Side-chain replacements in a minibinder for a Roseivirga A/B barrel protein

The binder covers a largely helical patch of the target and the strands beside it, a surface that mixes nonpolar side chains, charged groups and exposed backbone. The target is a stress-response A/B barrel domain-containing protein from Roseivirga, and the sequence shown may be just one domain of it. The binder has 64 residues and three helices.

Target sequence: MTGCQANVSDNAATVVSVSEEKRLENPFVHTAYFWFKESATTQQIEDFKESAKRLAEIETVKFFHAGEPAPTTREVIENTYDYAVVFHFKDLEAQEFYQKAPLHIQMIEDHSEIWERVMVTDISNN

Starting binder: NALIDAALKSAIREYLEKLERGEVKQEDAHDEVMRLAKKHAIENGLTKKQIDELFELAEQALNA

A model of the two together, with the target as the first chain:
Amino acid sequence: MTGCQANVSDNAATVVSVSEEKRLENPFVHTAYFWFKESATTQQIEDFKESAKRLAEIETVKFFHAGEPAPTTREVIENTYDYAVVFHFKDLEAQEFYQKAPLHIQMIEDHSEIWERVMVTDISNN
Amino acid sequence: NALIDAALKSAIREYLEKLERGEVKQEDAHDEVMRLAKKHAIENGLTKKQIDELFELAEQALNA
Repeated sequence: MTGCQANVSDNAATVVSVSEEKRLENPFVHTAYFWFKESATTQQIEDFKESAKRLAEIETVKFFHAGEPAPTTREVIENTYDYAVVFHFKDLEAQEFYQKAPLHIQMIEDHSEIWERVMVTDISNN
Repeated sequence: NALIDAALKSAIREYLEKLERGEVKQEDAHDEVMRLAKKHAIENGLTKKQIDELFELAEQALNA
């Protein structure tokens, strides 16, 4: 009999309520997808990723996540980008503050030379 | 294109320097970067097609 499972007690993980800091009622969700130039070096790419993560320090950013495409292959999946960043803001005004923040503008000066393509999606807050 | 990338980088650098000196406002960032991008493009001899490409690149970058 394969799969003789020891009778493992259910470890009902107590679902800890997310803190109020992690929960927006209706976020404005800004997502940027980056394709890097073939000429971009590993060091340039790592420096960009580090700079992009620092954008979470901009005061209107309420949630940040970044990463490479997941290893999913269904035909409808857009997985040709190299890196993506996701931000949650309270509303459009908060997102526009981010767009104009000196930290964001500095990141563009420092790193936009390695970007072959950028694509942005915005989901409105309701 | 190296010329387009250089023009954008120069425009942003000049904007940030002016911002630090209080000569421009943060709320005007996108307008000022675009104005300076045109200035640097002309100074570096970019063609009209290259200037159009620079504006497309700058728009994408500023809205990232």

All structures and outcomes here come from computation, and none has been checked by experiment. Each design makes one replacement in the parent sequence, meaning the best binder so far, and is compared with that parent.

Design 1. What happens when binder Lys48, in helix 3, changes to Glu? Prediction: The replacement is expected to be neutral. Neither side chain makes a lasting contact with the target, which probably explains why reversing the charge matters so little. The parent sequence keeps Lys48.

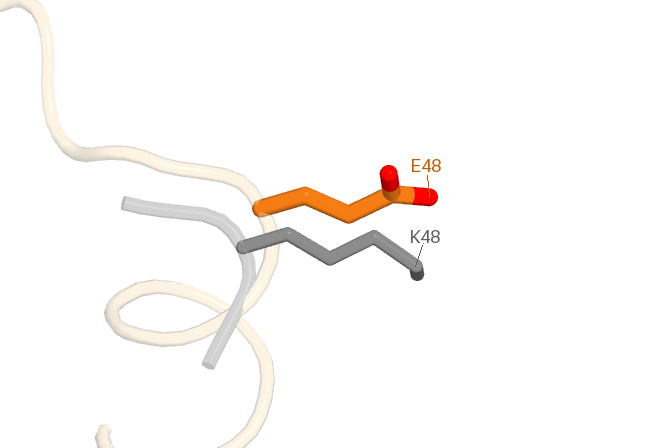
Lys48 to Glu, with no target residue near enough to draw; close-ups show the old side chain in gray, the new one in orange and target residues in blue. Dashes in these pictures mark polar contacts in a single prediction; the text follows the consensus of the predictions, so the two can differ.

Design 2. How does the binder respond to Ile12 to Leu, in helix 1? Prediction: Computed binding goes up. Ile lies against target Ile105, Ile108 and Glu109, while Leu keeps only Ile108 and Glu109. Binder Lys9 also loses its salt bridge to target Glu113, and binder His30 its hydrogen bond to the target's Gln99 backbone. These losses do not explain the gain, though Leu generally suits a helix better than Ile, which branches close to the backbone. Leu12 enters the parent sequence.

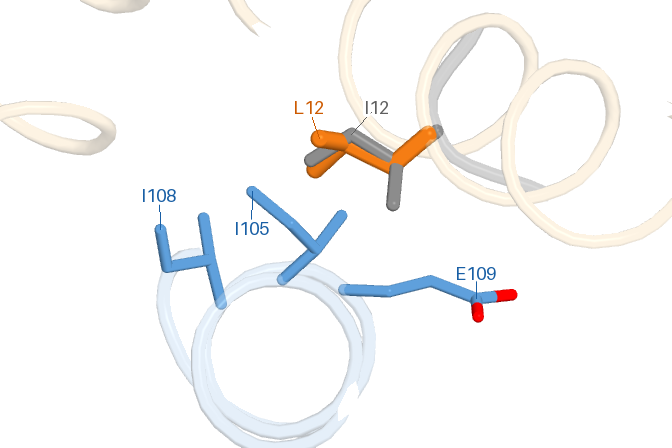
Ile12 to Leu, beside target Ile105, Ile108 and Glu109.

Design 3. What follows from changing Ala61 to Gly in helix 3? Prediction: This is predicted to be harmless. The Ala methyl group rests on target Trp115, whereas Gly only grazes His104, Ile108 and Trp115. Binder Ala64 also loses touch with Trp115, and the backbone hydrogen bond from binder Glu27 to target Lys100 disappears. These contacts seem dispensable here, but nothing is gained, so Ala61 stays.

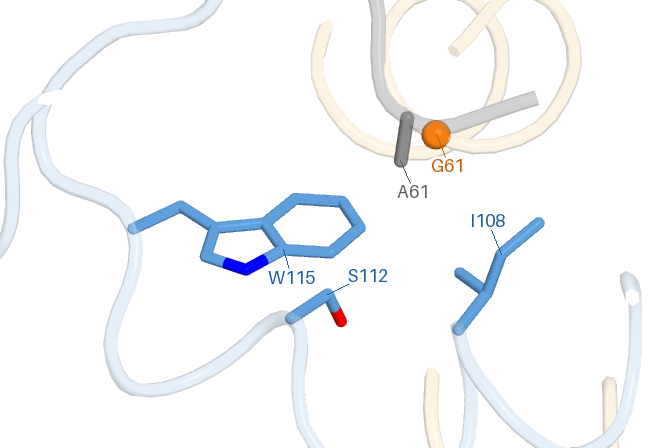
Ala61 to Gly, with target Ile108, Ser112 and Trp115.

Design 4. What does Lys48 to Glu do now that the parent sequence carries Leu12? Prediction: Computed binding again holds about level. This helix 3 position has no persistent target partner with either charge, and Lys48 remains.

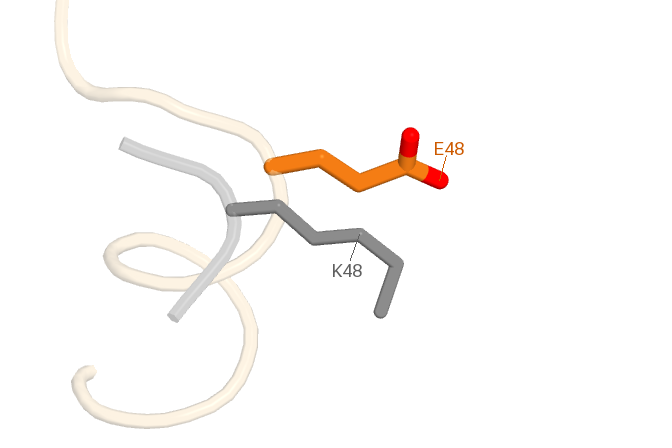
Lys48 to Glu, with no target residue within drawing range.

Design 5. What is the effect of Gln60 to Tyr, near the end of helix 3? Prediction: The replacement is predicted to be harmful. Both side chains merely brush Val118, on a target strand, so the contacts offer no clear cause. A bulky, rigid ring may be hard to accommodate here. The parent sequence keeps Gln60.

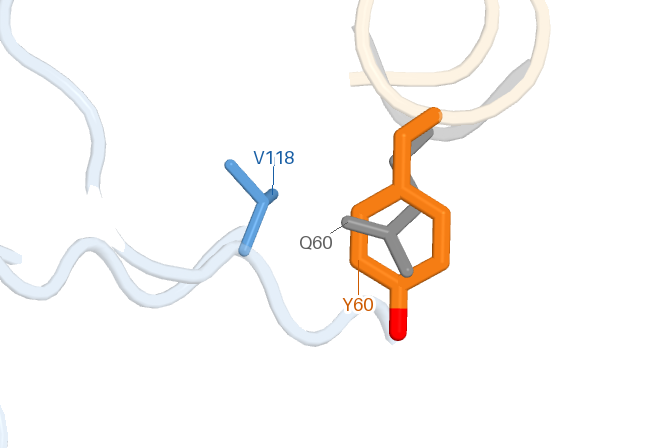
Gln60 to Tyr, next to target Val118.

Design 6. How does Leu57 to Phe, in helix 3, affect the complex? Prediction: It is predicted to be beneficial. Leu has no stable contact with the target, but Phe packs against Ser112 and Trp115. The larger aromatic side chain plausibly reaches nonpolar surface that Leu leaves uncovered. Binder Asp5 also gains contact with target Glu113, and the backbone of binder Asn63 forms a hydrogen bond with target His30. Phe57 joins Leu12 in the parent sequence.

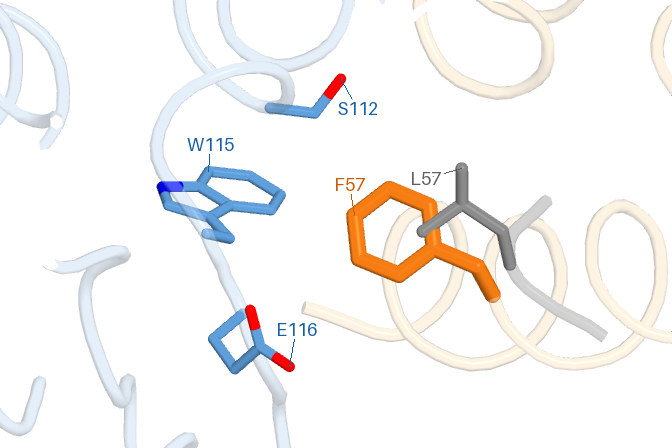
Leu57 to Phe, with target Ser112, Trp115 and Glu116.

Design 7. What comes of replacing Gln60 with Ala in helix 3? Prediction: Computed binding hardly moves. In the current parent sequence, Gln60 lies against target Val118 and hydrogen bonds to its backbone. Ala cannot make that side-chain bond and only skims Val118 and Val120, while binder Ala64 loses its packing against target Trp115. The hydrogen bond apparently adds little, perhaps because water can satisfy the same groups. Gln60 is retained.

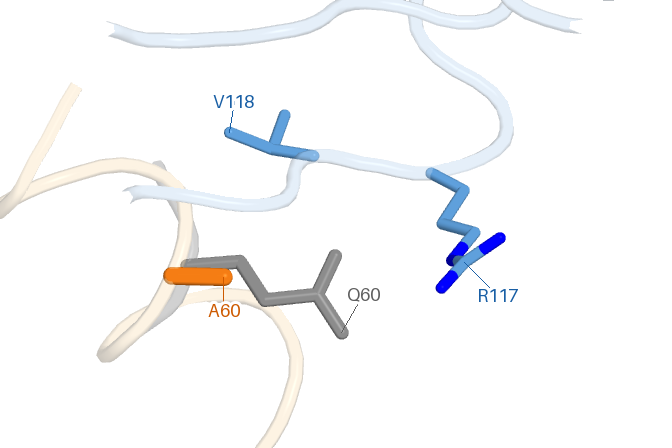
Ala in place of Gln60, near target Arg117 and Val118.

Design 8. What if Glu27, in the loop between helices 1 and 2, becomes Gln? Prediction: The change is expected to be neutral. Glu27 makes a backbone hydrogen bond to target Lys100, which Gln only lightly touches. Neither that bond nor the negative charge near the lysine appears essential. The parent sequence is unchanged.

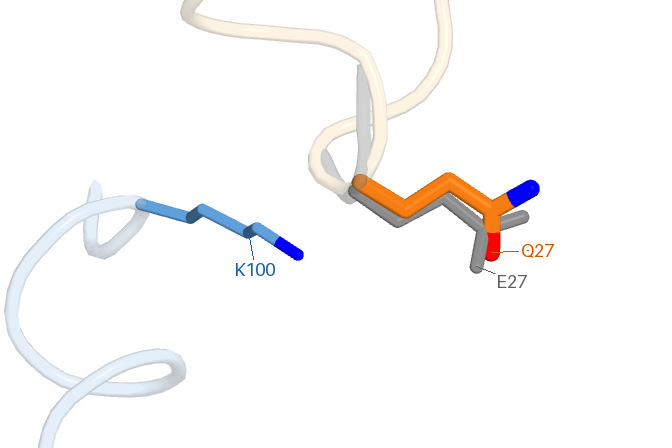
Glu27 to Gln, beside target Lys100.

Design 9. How does the binder fare with Arg13 to Tyr in helix 1? Prediction: This replacement is predicted to be harmless. Arg both lies along target Glu109 and forms a salt bridge with it. Tyr keeps the packing without the charge pairing, and binder Glu27 loses its backbone bond to target Lys100. Salt bridges on a protein surface often contribute little because they compete with water, which may apply here. Arg13 stays.

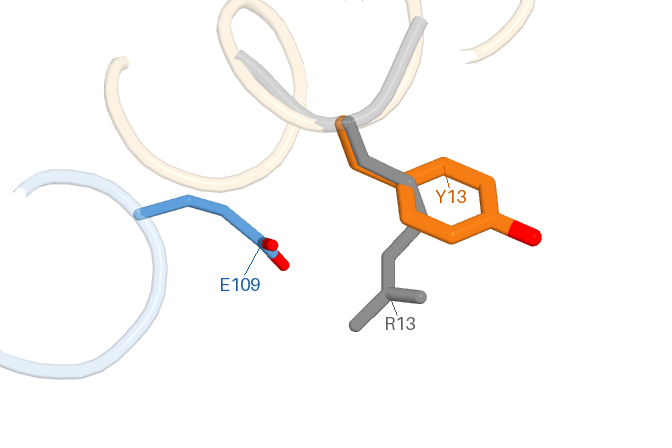
Arg13 to Tyr, alongside target Glu109.

Design 10. What does Gln60 to Asp do in helix 3? Prediction: Computed binding is essentially unchanged. The shorter, acidic side chain gives up the hydrogen bond to the target's Val118 backbone and makes only glancing contact with that residue. Binder Ala64 again loses contact with target Trp115. With both Ala and Asp tolerated, the earlier cost of Tyr may reflect its size, although it was tried in a different parent. Gln60 remains.

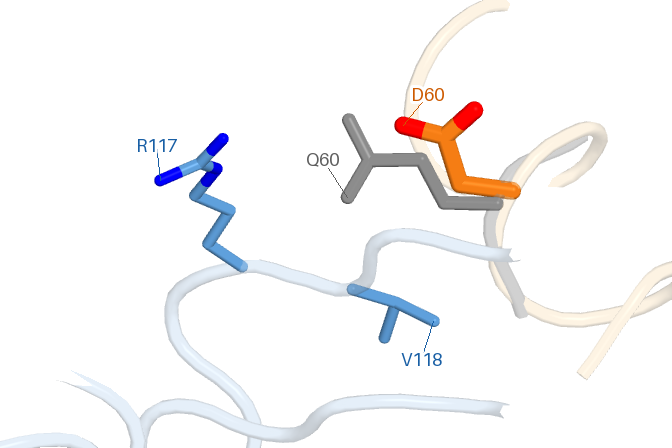
Gln60 to Asp, with target Arg117 and Val118.

Design 11. What is the result of Gln26 to Met, in the loop after helix 1? Prediction: A neutral effect is predicted. Both side chains rest against target Lys100 and Pro102, though with Met the neighboring binder Glu27 loses its backbone bond to Lys100. Gln and Met are similar in length and flexibility, so reach may matter more here than polarity. The parent sequence keeps Gln26.

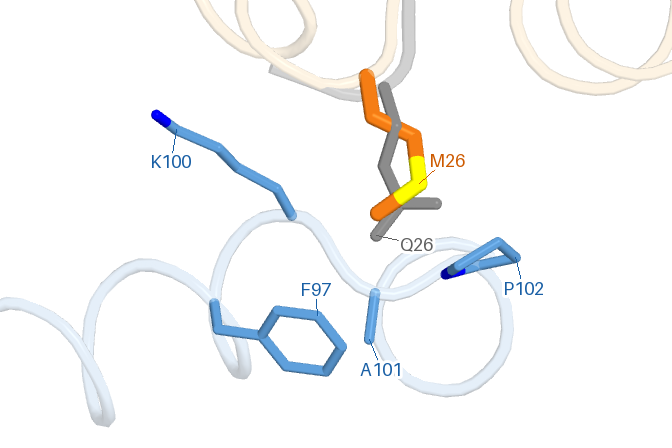
Gln26 to Met, near target Phe97, Lys100, Ala101 and Pro102.

Design 12. How does Asn63 to His, at the end of helix 3, turn out? Prediction: Computed binding stays about where it is. The backbone hydrogen bond to target His30 survives, while a hydrogen bond to target Gln99 gives way to packing against the same residue. The preserved backbone contact may be why either side chain serves. Asn63 is retained.

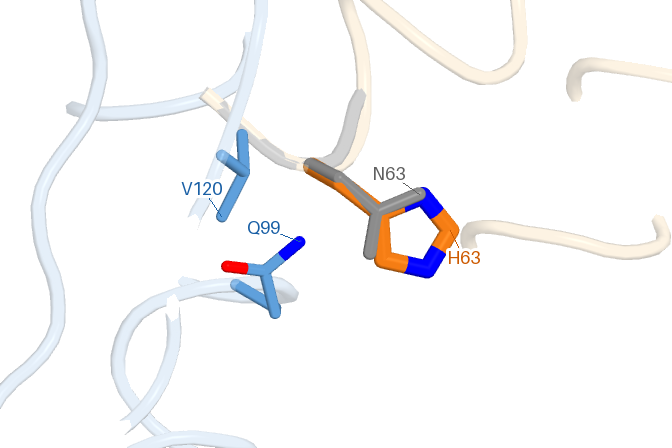
Asn63 to His, with target Gln99 and Val120.

Design 13. What happens with Leu62 to Ile, also late in helix 3? Prediction: The model treats it as harmless. Both residues make a backbone hydrogen bond to target Gln99, and Ile adds packing against target Ile108. That nonpolar pairing is chemically reasonable but brings no clear predicted benefit, so Leu62 stays.

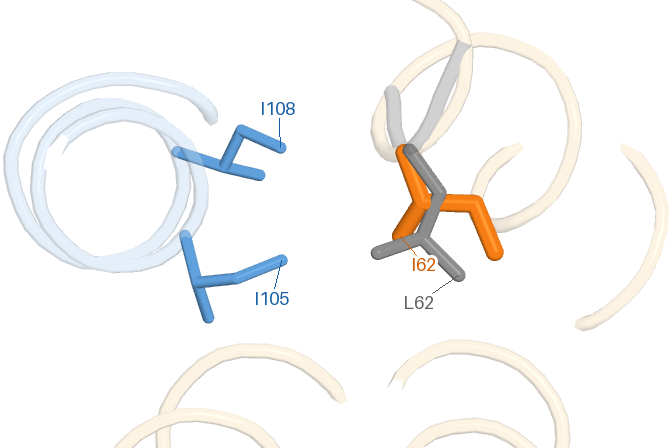
Leu62 to Ile, beside target Ile105 and Ile108.

Design 14. What is the effect of Arg13 to Lys in helix 1? Prediction: It is predicted to be neutral. Lys keeps the positive charge but only grazes target Glu109, losing the packing and the salt bridge that Arg makes. Together with the Tyr result, this suggests that the binder depends little on this charge pair. The parent sequence keeps Arg13.

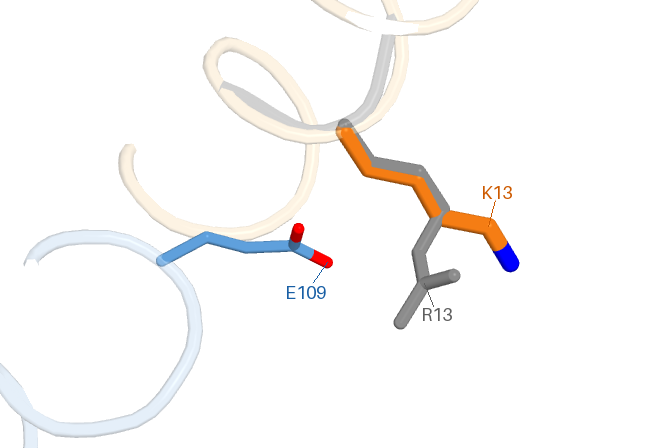
Arg13 to Lys, next to target Glu109.

Design 15. What follows when Tyr15, in helix 1, changes to Leu? Prediction: Computed binding goes down. Leu still meets target Ile105, as Tyr does, but binder Leu19 loses contact with target Pro102, and binder Ala29 with target Lys100. Binder His30 regains its hydrogen bond to the target's Gln99 backbone, evidently without making up the difference. The larger ring may help hold the end of helix 1 and the start of helix 2 against the target. Tyr15 remains.

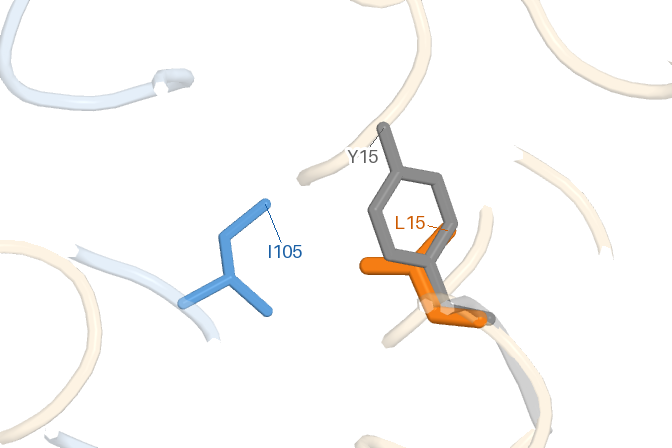
Tyr15 to Leu, against target Ile105.

Design 16. How does the complex respond to Leu8 to Asp in helix 1? Prediction: The replacement is predicted to be strongly deleterious. Leu8 only brushes target Ser112, yet with Asp the model finds no reliable placement for the binder, so new contacts cannot be described. Such a light touch does not explain so large an effect. Leu8 may support the binder's own hydrophobic packing, which a charged residue poorly suited to helices could disrupt. The parent sequence keeps Leu8.

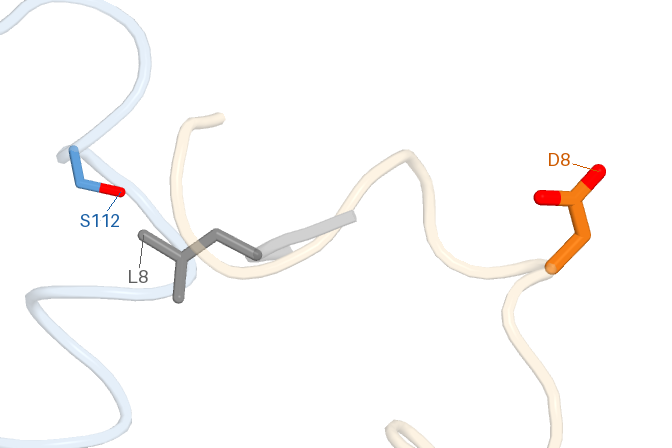
Leu8 to Asp near target Ser112, with the variant overlaid on the parent's pose.

The best binder overall is design 6, which carries Ile12 to Leu and Leu57 to Phe. Its predicted binding is far better than that of the starting binder, and its interface is modelled with confidence.

Final binder: NALIDAALKSALREYLEKLERGEVKQEDAHDEVMRLAKKHAIENGLTKKQIDELFEFAEQALNA

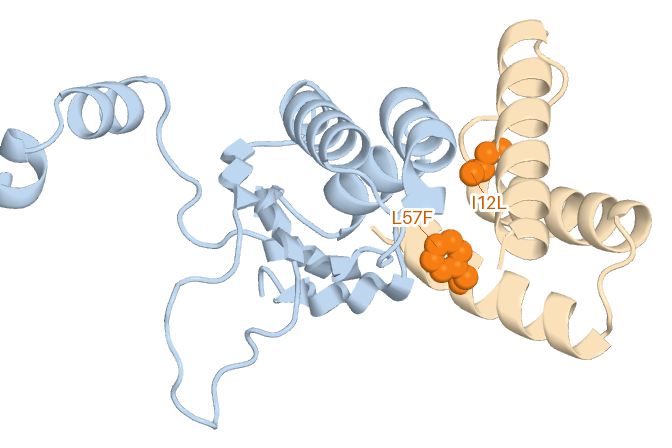
The whole final complex, with the target in pale blue, the binder in pale orange and the side chains that differ from the start as orange spheres.

For this target, the predictions favor well-fitted hydrophobic and aromatic side chains. On the binder, that means Leu rather than Ile at position 12, against target Ile108 and Glu109, and Phe rather than Leu at 57, against target Ser112 and Trp115. They also favor keeping Tyr15 over target Ile105 and a nonpolar Leu at position 8.

Other modelled contacts complete the interface, although the residues making them are never replaced. Binder Leu16 and Leu19 cover target Pro102, binder Asp5 pairs with target Lys37, and the terminal Ala64 meets target His30, Phe34, Tyr98 and Trp115.

Binder positions 13, 26, 27, 48, 61, 62 and 63 accept the replacements tried without clear gain or loss, and position 60 accepts Ala or Asp. The predictions argue against Tyr at 60, against shrinking Tyr15 to Leu and, most strongly, against Asp at 8.